User: The target is a tail fiber assembly protein from Pseudomonadota: MPDDFDGEPGKARYDGSQWVPYADLGAAKANNQATRDTLLVVAALRIAPLQDASDLGTATDADVATLKAWKQYRVAVSRVDLSSTDIMWPIPPA

The starting design is a 64-residue minibinder: SEKMIAALEDLIAEVKAELAKAEAKSSSPEAKNPGGYSVAELRAPIKNLRRLLNQHKRNLAKQQ

Predicted complex (target, then binder):
């Protein structure tokens, strides 16, 4: 198959080590966007009551630590490179 | 990893609880609850979390 590995436009994309099908890259990016959006929603659900407790002056020391951990997680998720082929998602705080 | 799997299972349970609360208050999947999320906004995260969970479970099984 010598005449098609490098010269067939639109069949594959080069990822730095091997050729991959173009459709696989598009689907992977869409799934990664859905994953990031999902993790941002989850973080918002965990942050909202902790932020309320902090705003009201009733947050415990544990609430403050958990709030910080979820805010750090949300920032990390927001910064994930969606164009990467092998994303390492941050682990959610306990 | 096992930590990621446990965390994702906890998150799925929490989002399901929020979904049940939203379903009790809303007659429409798109209707947004005051100060919260709609039924539709909560169902998609559950699907996506399950997909990610299953991916990590498969990876763990390959290591064993």
């Amino acid at each position: 198959m010598p005449d098609d590995f490098d010269g067939e436009p639109g069949k594959a994309r080069y990822d730095g080590s091997q050729w991959v099908p173009y459709a696989d890259l598009g689907a992977a990016k869409a799934n990664n966007q859905a994953t990031r959006d999902t993790l941002l929603v989850v973080a918002a659900l965990r942050i909202a009551p902790l932020q309320d407790a902090s705003d009201l002056g009733t947050a415990t020391d544990a609430d403050v630590a958990t709030l910080k951990a979820w805010k750090q997680y949300r920032v990390a998720v927001s910064r994930v490179d969606l164009s990467s082929t092998d994303i390492m998602w941050p682990i959610p705080p306990a | 990893s096992e930590k990621m799997i446990a965390a994702l299972e906890d998150l799925i349970a929490e989002v399901k609880a929020e979904l049940a609360k939203a379903e009790a208050k809303s007659s429409s999947p798109e209707a947004k609850n005051p100060g919260g999320y709609s039924v539709a906004e909560l169902r998609a995260p559950i699907k996506n979390l399950r997909r990610l969970l299953n991916q990590h479970k498969r990876n763990l099984a390959k290591q064993q």

Where does it sit?

Advisor: All structures and outcomes here come from computation, not from binding measurements. The binder's two helices and connecting loop cover a helical stretch of the target, from Asn31 to Arg46, along with Trp70 and a loop carrying Trp89, Ile91 and Pro92. This design is the first baseline.

User: In the binder's second helix, Leu49 rests on target Thr38, and Leu52 grazes target Thr35 and Trp89. Verdict on L49F with L52D?

Advisor: Strongly detrimental, by prediction. No reliable bound arrangement emerges. The larger ring may crowd the interface, or the aspartate may be poorly solvated there.

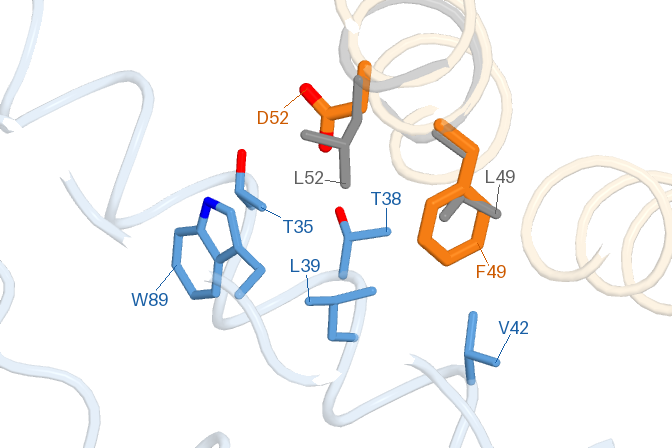
L49F and L52D overlaid on the earlier pose near target Thr35, Thr38 and Trp89, with old side chains gray, new ones orange and target residues blue. In every panel, a dashed line is a polar contact in that particular model; some don't hold up in repeat predictions, and the text doesn't count them.

User: Binder Tyr37, in the loop, lies against target Val41 and Leu45, while Asn54 has no steady contact. Would Y37F with N54R make the binder better?

Advisor: Probably not; predicted binding looks unchanged, so the baseline stays. Phe37 keeps both contacts, suggesting that the ring matters more than the hydroxyl. Arg54 finds no partner.

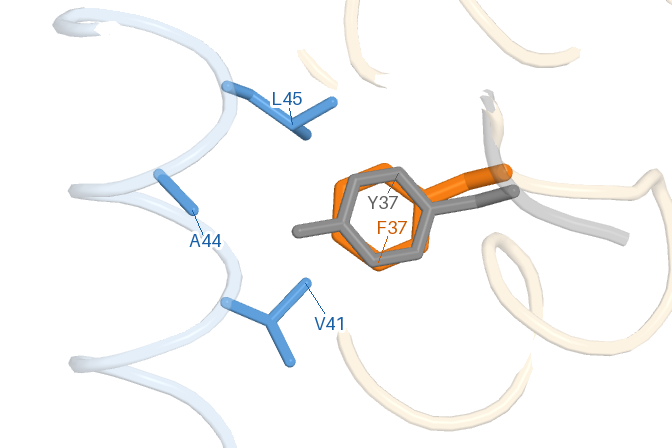
Y37F beside target Val41, Ala44 and Leu45.

User: In the first helix, binder Met4 nestles against target Trp89, Ile91 and Pro92, and Glu18 touches target Leu45. Is binding lost with M4Q and E18I?

Advisor: Yes, predicted binding declines sharply, leaving no trustworthy placement. A polar amide plausibly suits that hydrophobic loop less than methionine does, though Ile18 could also be responsible.

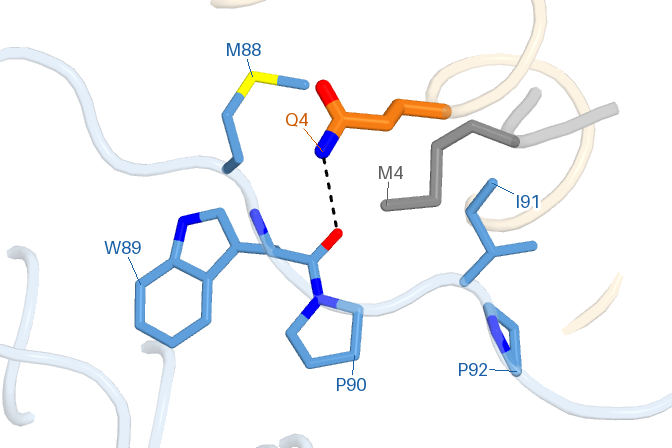
M4Q by the target loop from Met88 to Pro92.

User: Binder Ala7 touches target Pro92, and Leu11 meets target Val42, Trp70 and Pro92. Categorise A7D with L11E: affinity-enhancing, affinity-reducing or affinity-neutral.

Advisor: Affinity-reducing, in the model. Asp7 still touches Pro92, but Glu11 keeps only Val42, and binder Met4 loses Trp89 and Pro92. Two new charges may loosen this end of the interface, despite added contacts from the second helix.

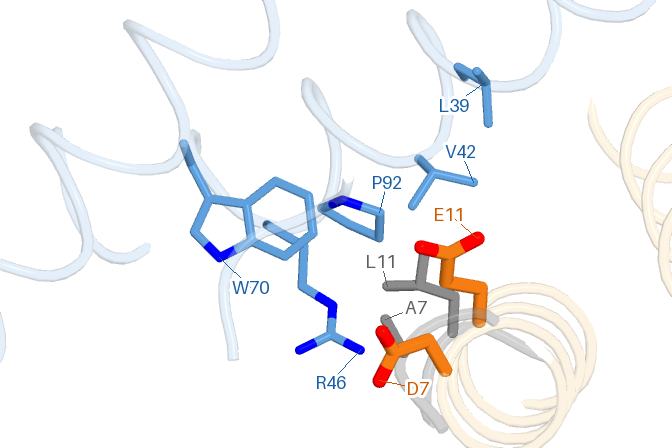
A7D and L11E near target Val42, Arg46, Trp70 and Pro92.

User: Neither binder Ala17 nor Ser27 steadily touches the target. Do A17K and S27K make it a weaker binder?

Advisor: Not weaker, just equivalent in the prediction, and they are not kept. Both lysines stay clear of the target. The salt bridge from binder Glu14 to target Arg46 disappears at no evident cost.

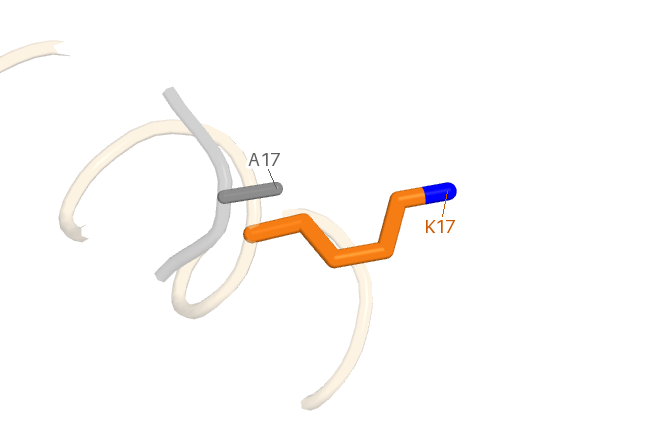
A17K, with no target residue close enough to draw.

User: Binder Met4 sits on the target's Trp89 loop, and Asn48 hydrogen-bonds to target Thr38. Is the M4Q, N48S mutant a poorer binder than the baseline?

Advisor: Yes, it is predicted to be far poorer, with no convincing complex. Serine may be too short to reach Thr38, and glutamine again replaces a hydrophobic contact, so both ends of the interface could suffer.

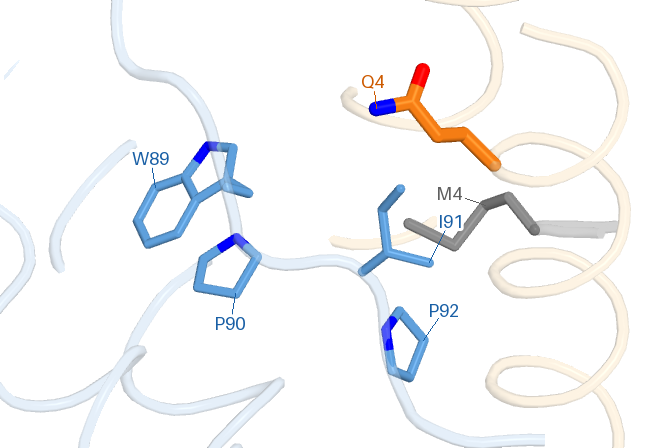
M4Q beside target Trp89, Ile91 and Pro92.

User: Binder Arg51 leans on target Asn31, and Met4 spans target Trp89, Ile91 and Pro92. Verdict on M4F with R51Q?

Advisor: Detrimental, as computed. Phe4 keeps Ile91 and Pro92 but misses Trp89, and Gln51 has no steady contact. A rigid ring may follow the loop less well than flexible methionine, but losing the arginine's reach could matter too.

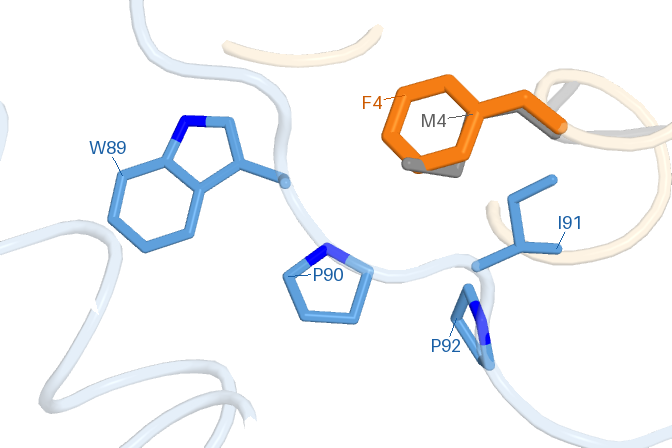
M4F against target Trp89, Ile91 and Pro92.

User: Binder Leu11 touches target Val42, Trp70 and Pro92, and Glu14 pairs with target Arg46. Would L11W with E14Y make the binder better?

Advisor: Probably not; modelled binding is about the same, and the baseline stands. The binder shifts, putting Trp11 against target Leu39, Val42 and Pro92, and Tyr14 against Leu45 and Arg46. New packing seems to offset the lost salt bridge and the weaker hold of binder Met4 and Ala7 on the target loop.

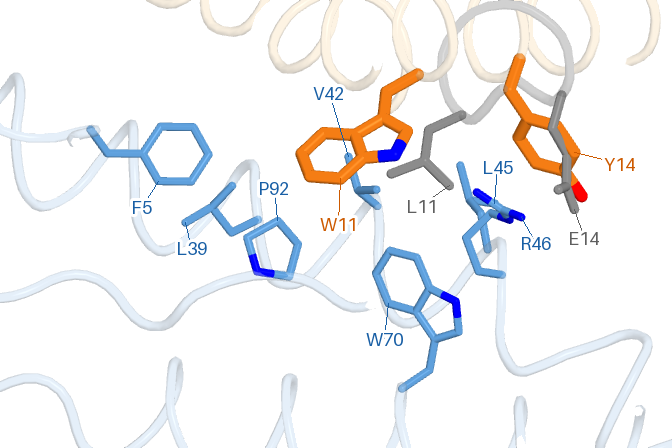
L11W and E14Y among target Leu39, Val42, Leu45, Arg46 and Pro92.

User: Binder Ala44 only brushes target Thr38, while Leu11 lies against target Val42, Trp70 and Pro92. Is binding lost with L11P and A44K?

Advisor: Yes, predicted binding falls steeply, and no dependable placement remains. Proline lacks the backbone hydrogen a helix needs, so it probably distorts the first helix. The lysine's share is unknown.

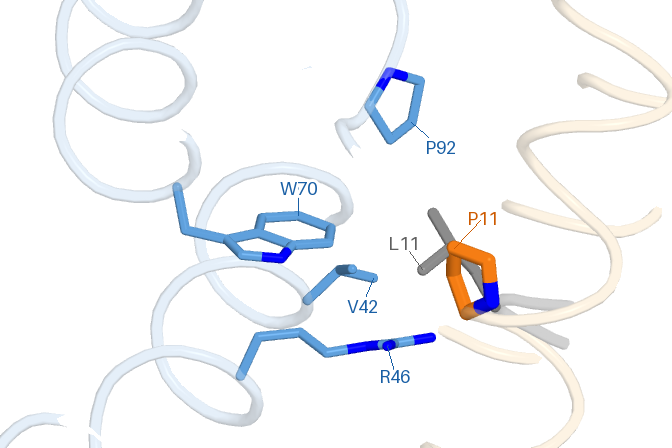
L11P near target Val42, Arg46, Trp70 and Pro92.

User: Binder Leu53 has no steady target contact, unlike Met4 on the target's Trp89 loop. Does M4Q with L53K enhance affinity, reduce it or leave it alone?

Advisor: It reduces predicted affinity. Gln4 holds only target Ile91, and Lys53 stays off the target. Every mutant carrying M4Q has fared worse, which points to methionine's hydrophobic packing, although the mutation never appears alone.

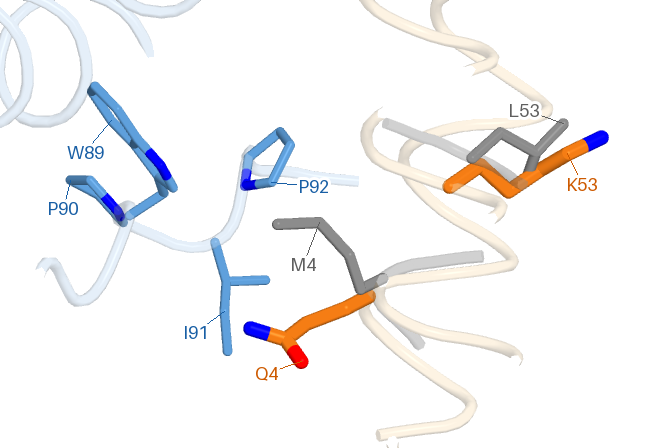
M4Q next to target Trp89, Ile91 and Pro92.

User: Binder Leu11 contacts target Val42, Trp70 and Pro92, and Asn48 bonds to target Thr38. Do L11D and N48Q weaken the binder?

Advisor: Not weaker; predicted to be stronger, in fact, and this mutant becomes the baseline. Asp11 keeps Val42 and forms a salt bridge with target Arg46. The longer Gln48 hydrogen-bonds to target Asn31 and Thr35 while lying against Ala34 and Thr38, and binder Leu49 now reaches Val42. Better polar pairing probably helps, but neither mutation can take sole credit. Glu11 made no such bridge alongside A7D, so charge alone seems insufficient.

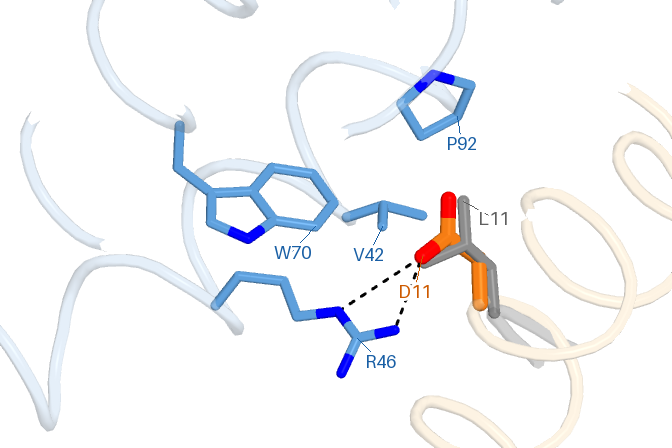
L11D by target Val42, Arg46, Trp70 and Pro92.

User: Binder Asp11 now pairs with target Arg46, and Gln48 with target Asn31 and Thr35. Is the D11W, Q48L mutant poorer than the baseline?

Advisor: Yes, far poorer by prediction, with no credible docking. Neither new side chain can maintain those polar bonds. Tryptophan was tolerated at 11 in a different setting, so bulk alone is an unlikely explanation.

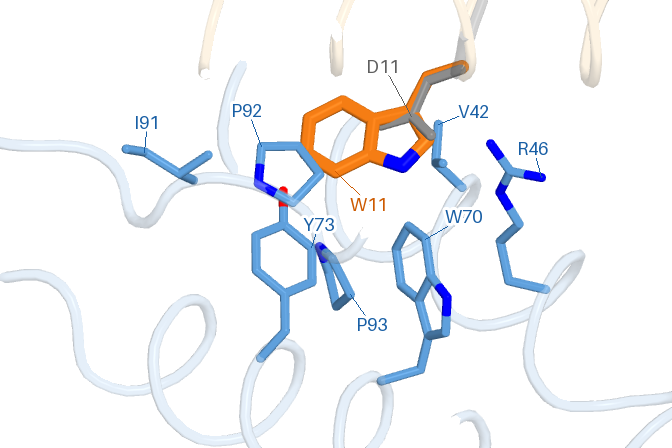
D11W overlaid on the earlier pose near target Val42, Arg46, Trp70 and Pro92.

User: Binder Gly35, in the loop, has no steady contact, and binder Pro45 touches target Val41. Verdict on G35N with P45A?

Advisor: Beneficial, by prediction, and both are carried forward. Asn35 reaches target Leu45, while binder Ala45 gives up Val41 and merely skims target Thr38. The added loop contact may help, or alanine may make the second helix more regular.

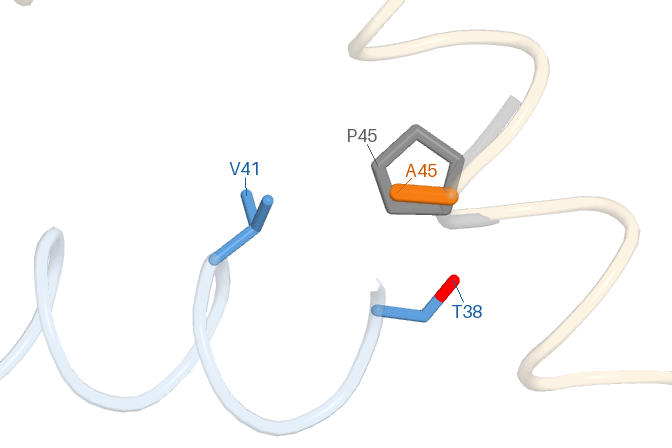
P45A near target Thr38 and Val41.

User: Binder Glu18 touches target Leu45, and Tyr37 now covers target Val41, Ala44 and Leu45. Would E18H with Y37F make the binder better?

Advisor: Probably, yes; predicted binding improves, giving a new baseline. Both residues keep the same partners, so the contacts don't explain the gain. Dropping a charge and a hydroxyl may suit this hydrophobic patch. Y37F was part of a neutral mutant earlier, which hints at His18, though the background has changed.

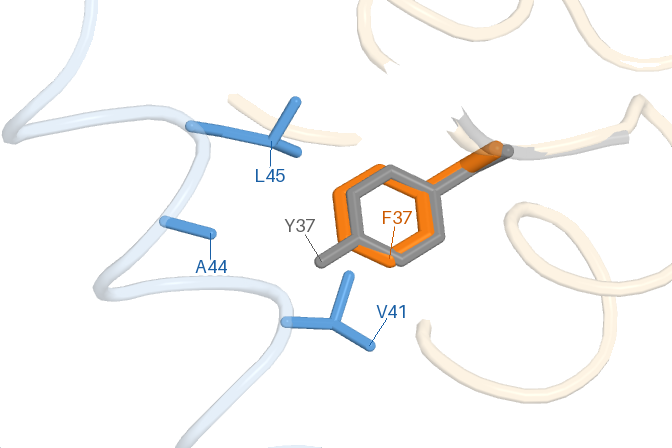
Y37F against target Val41, Ala44 and Leu45.

User: Binder Ala31 has no steady contact, while Gln48 hydrogen-bonds to target Asn31 and Thr35. Is binding lost with A31E and Q48N?

Advisor: No, it's preserved in the model, and the baseline is unchanged. Glu31 stays off the target, and Asn48 bonds to target Thr38 instead. Binder Arg51 picks up hydrogen bonds to Asn31 and Thr35, apparently compensating for the shorter amide.

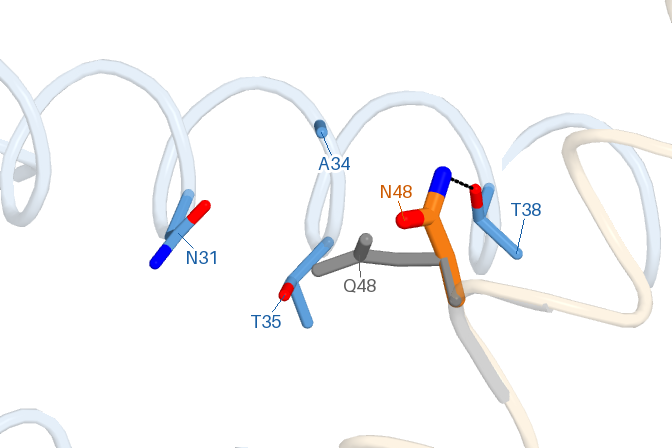
Q48N among target Asn31, Ala34, Thr35 and Thr38.

User: Binder Leu49 rests on target Thr38 and Val42, next to Gln48 and its bonds to target Asn31 and Thr35. How would you categorise Q48N with L49N?

Advisor: Strongly affinity-reducing, as modelled. Asn48 touches target Ala34 and Thr38 without hydrogen-bonding, Asn49 makes only glancing contact, and binder Leu52 loses Thr35. Since Q48N was just tolerated, losing the leucine's hydrophobic packing is the likelier cause.

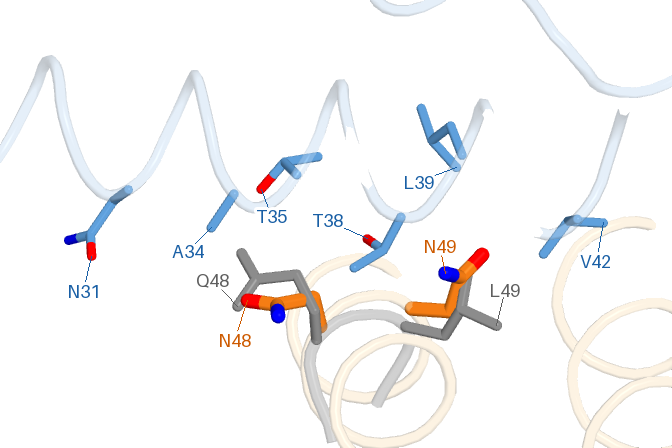
Q48N and L49N along the target helix from Asn31 to Val42.

User: Binder Ala7 sits against target Pro92, and His18 against target Leu45. Do A7S and H18L make it a weaker binder?

Advisor: Yes, much weaker in the prediction, which finds no reliable fit. Serine is more polar and less helix-friendly than alanine. Leucine might seem a good match for Leu45, but Ile18 also appeared in a poor mutant, so either mutation could be responsible.

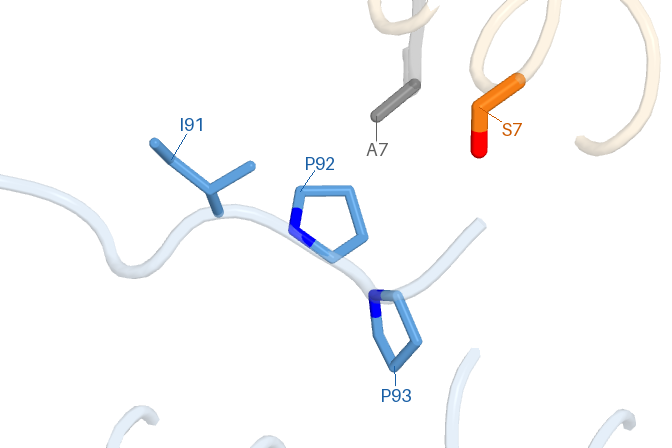
A7S near target Ile91, Pro92 and Pro93.

User: Binder Lys47 and Asn59 have no steady target contacts. Is the K47R, N59R mutant poorer than the baseline?

Advisor: No, it is predicted to be equivalent, and it is not kept. Arg47 finds no partner, and Arg59 just grazes target Asp86, probably too loosely for the opposite charges to help.

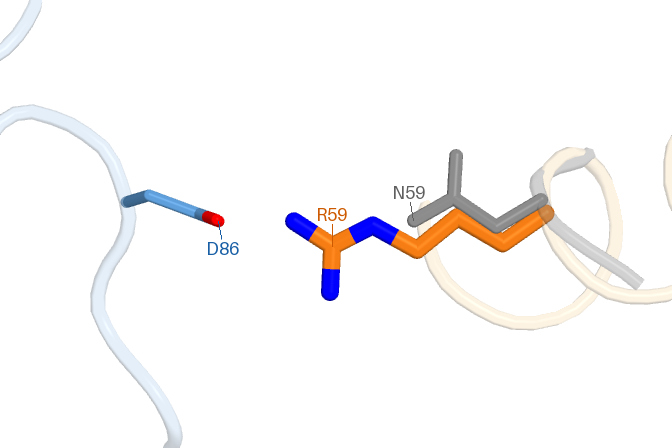
N59R near target Asp86.

User: Binder Lys3 touches target Ile91, and Leu49 lies on target Thr38 and Val42. Verdict on K3W with L49Y?

Advisor: Strongly detrimental, by prediction, with no dependable complex. As with L49F, an aromatic ring may be too large for this spot, though Trp3 could contribute.

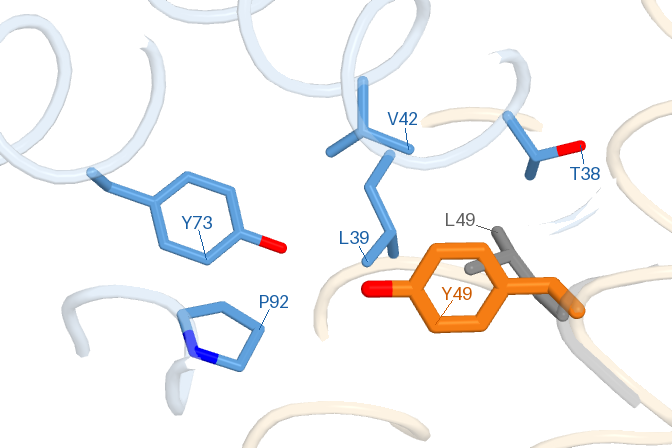
L49Y overlaid on the earlier pose near target Thr38, Leu39 and Val42.

User: Which design is best overall?

Advisor: The one carrying L11D, E18H, G35N, Y37F, P45A and N48Q. It is predicted to bind far better than the start, with a confidently modelled interface: SEKMIAALEDDIAEVKAHLAKAEAKSSSPEAKNPNGFSVAELRAAIKQLRRLLNQHKRNLAKQQ

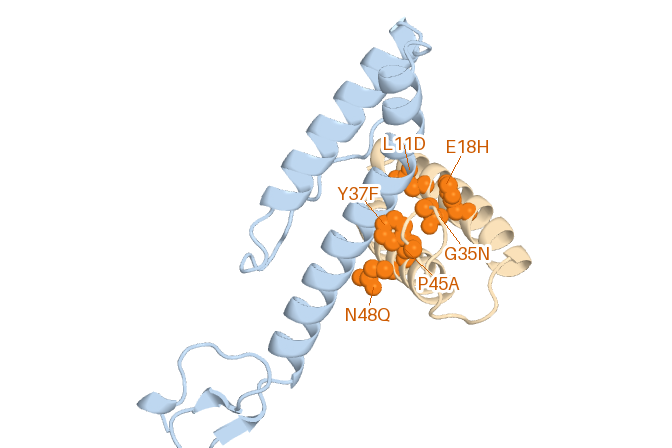
The final complex, with the target pale blue, the binder pale orange and side chains that differ from the start as orange spheres.

User: What does this target want from a binder?

Advisor: The predictions favor hydrophobic packing flanked by polar partners, though every mutation came paired, so individual roles are inferred. On the target's Trp89 to Pro92 loop, they favor flexible Met4 and small Ala7. At target Arg46, they favor Asp11, with Glu14 forming a second, seemingly less essential salt bridge. Around target Val41, Ala44 and Leu45, they favor an aromatic ring at binder position 37, with His18 and Asn35 alongside and alanine at binder position 45.

In the binder's second helix, the preference is for a medium-sized aliphatic Leu49 against target Thr38 and Val42. Next to it, an amide at 48, glutamine in the best design, works with Arg51 to hydrogen-bond around target Asn31 and Thr35.

The predictions argue against glutamine at 4, proline at 11, aromatic or polar replacements at 49, and losing the polar partners at 11 and 48 together. Branched aliphatic residues at 18 and polar ones at 7 are also suspect. Adding charges away from the interface brings no predicted gain.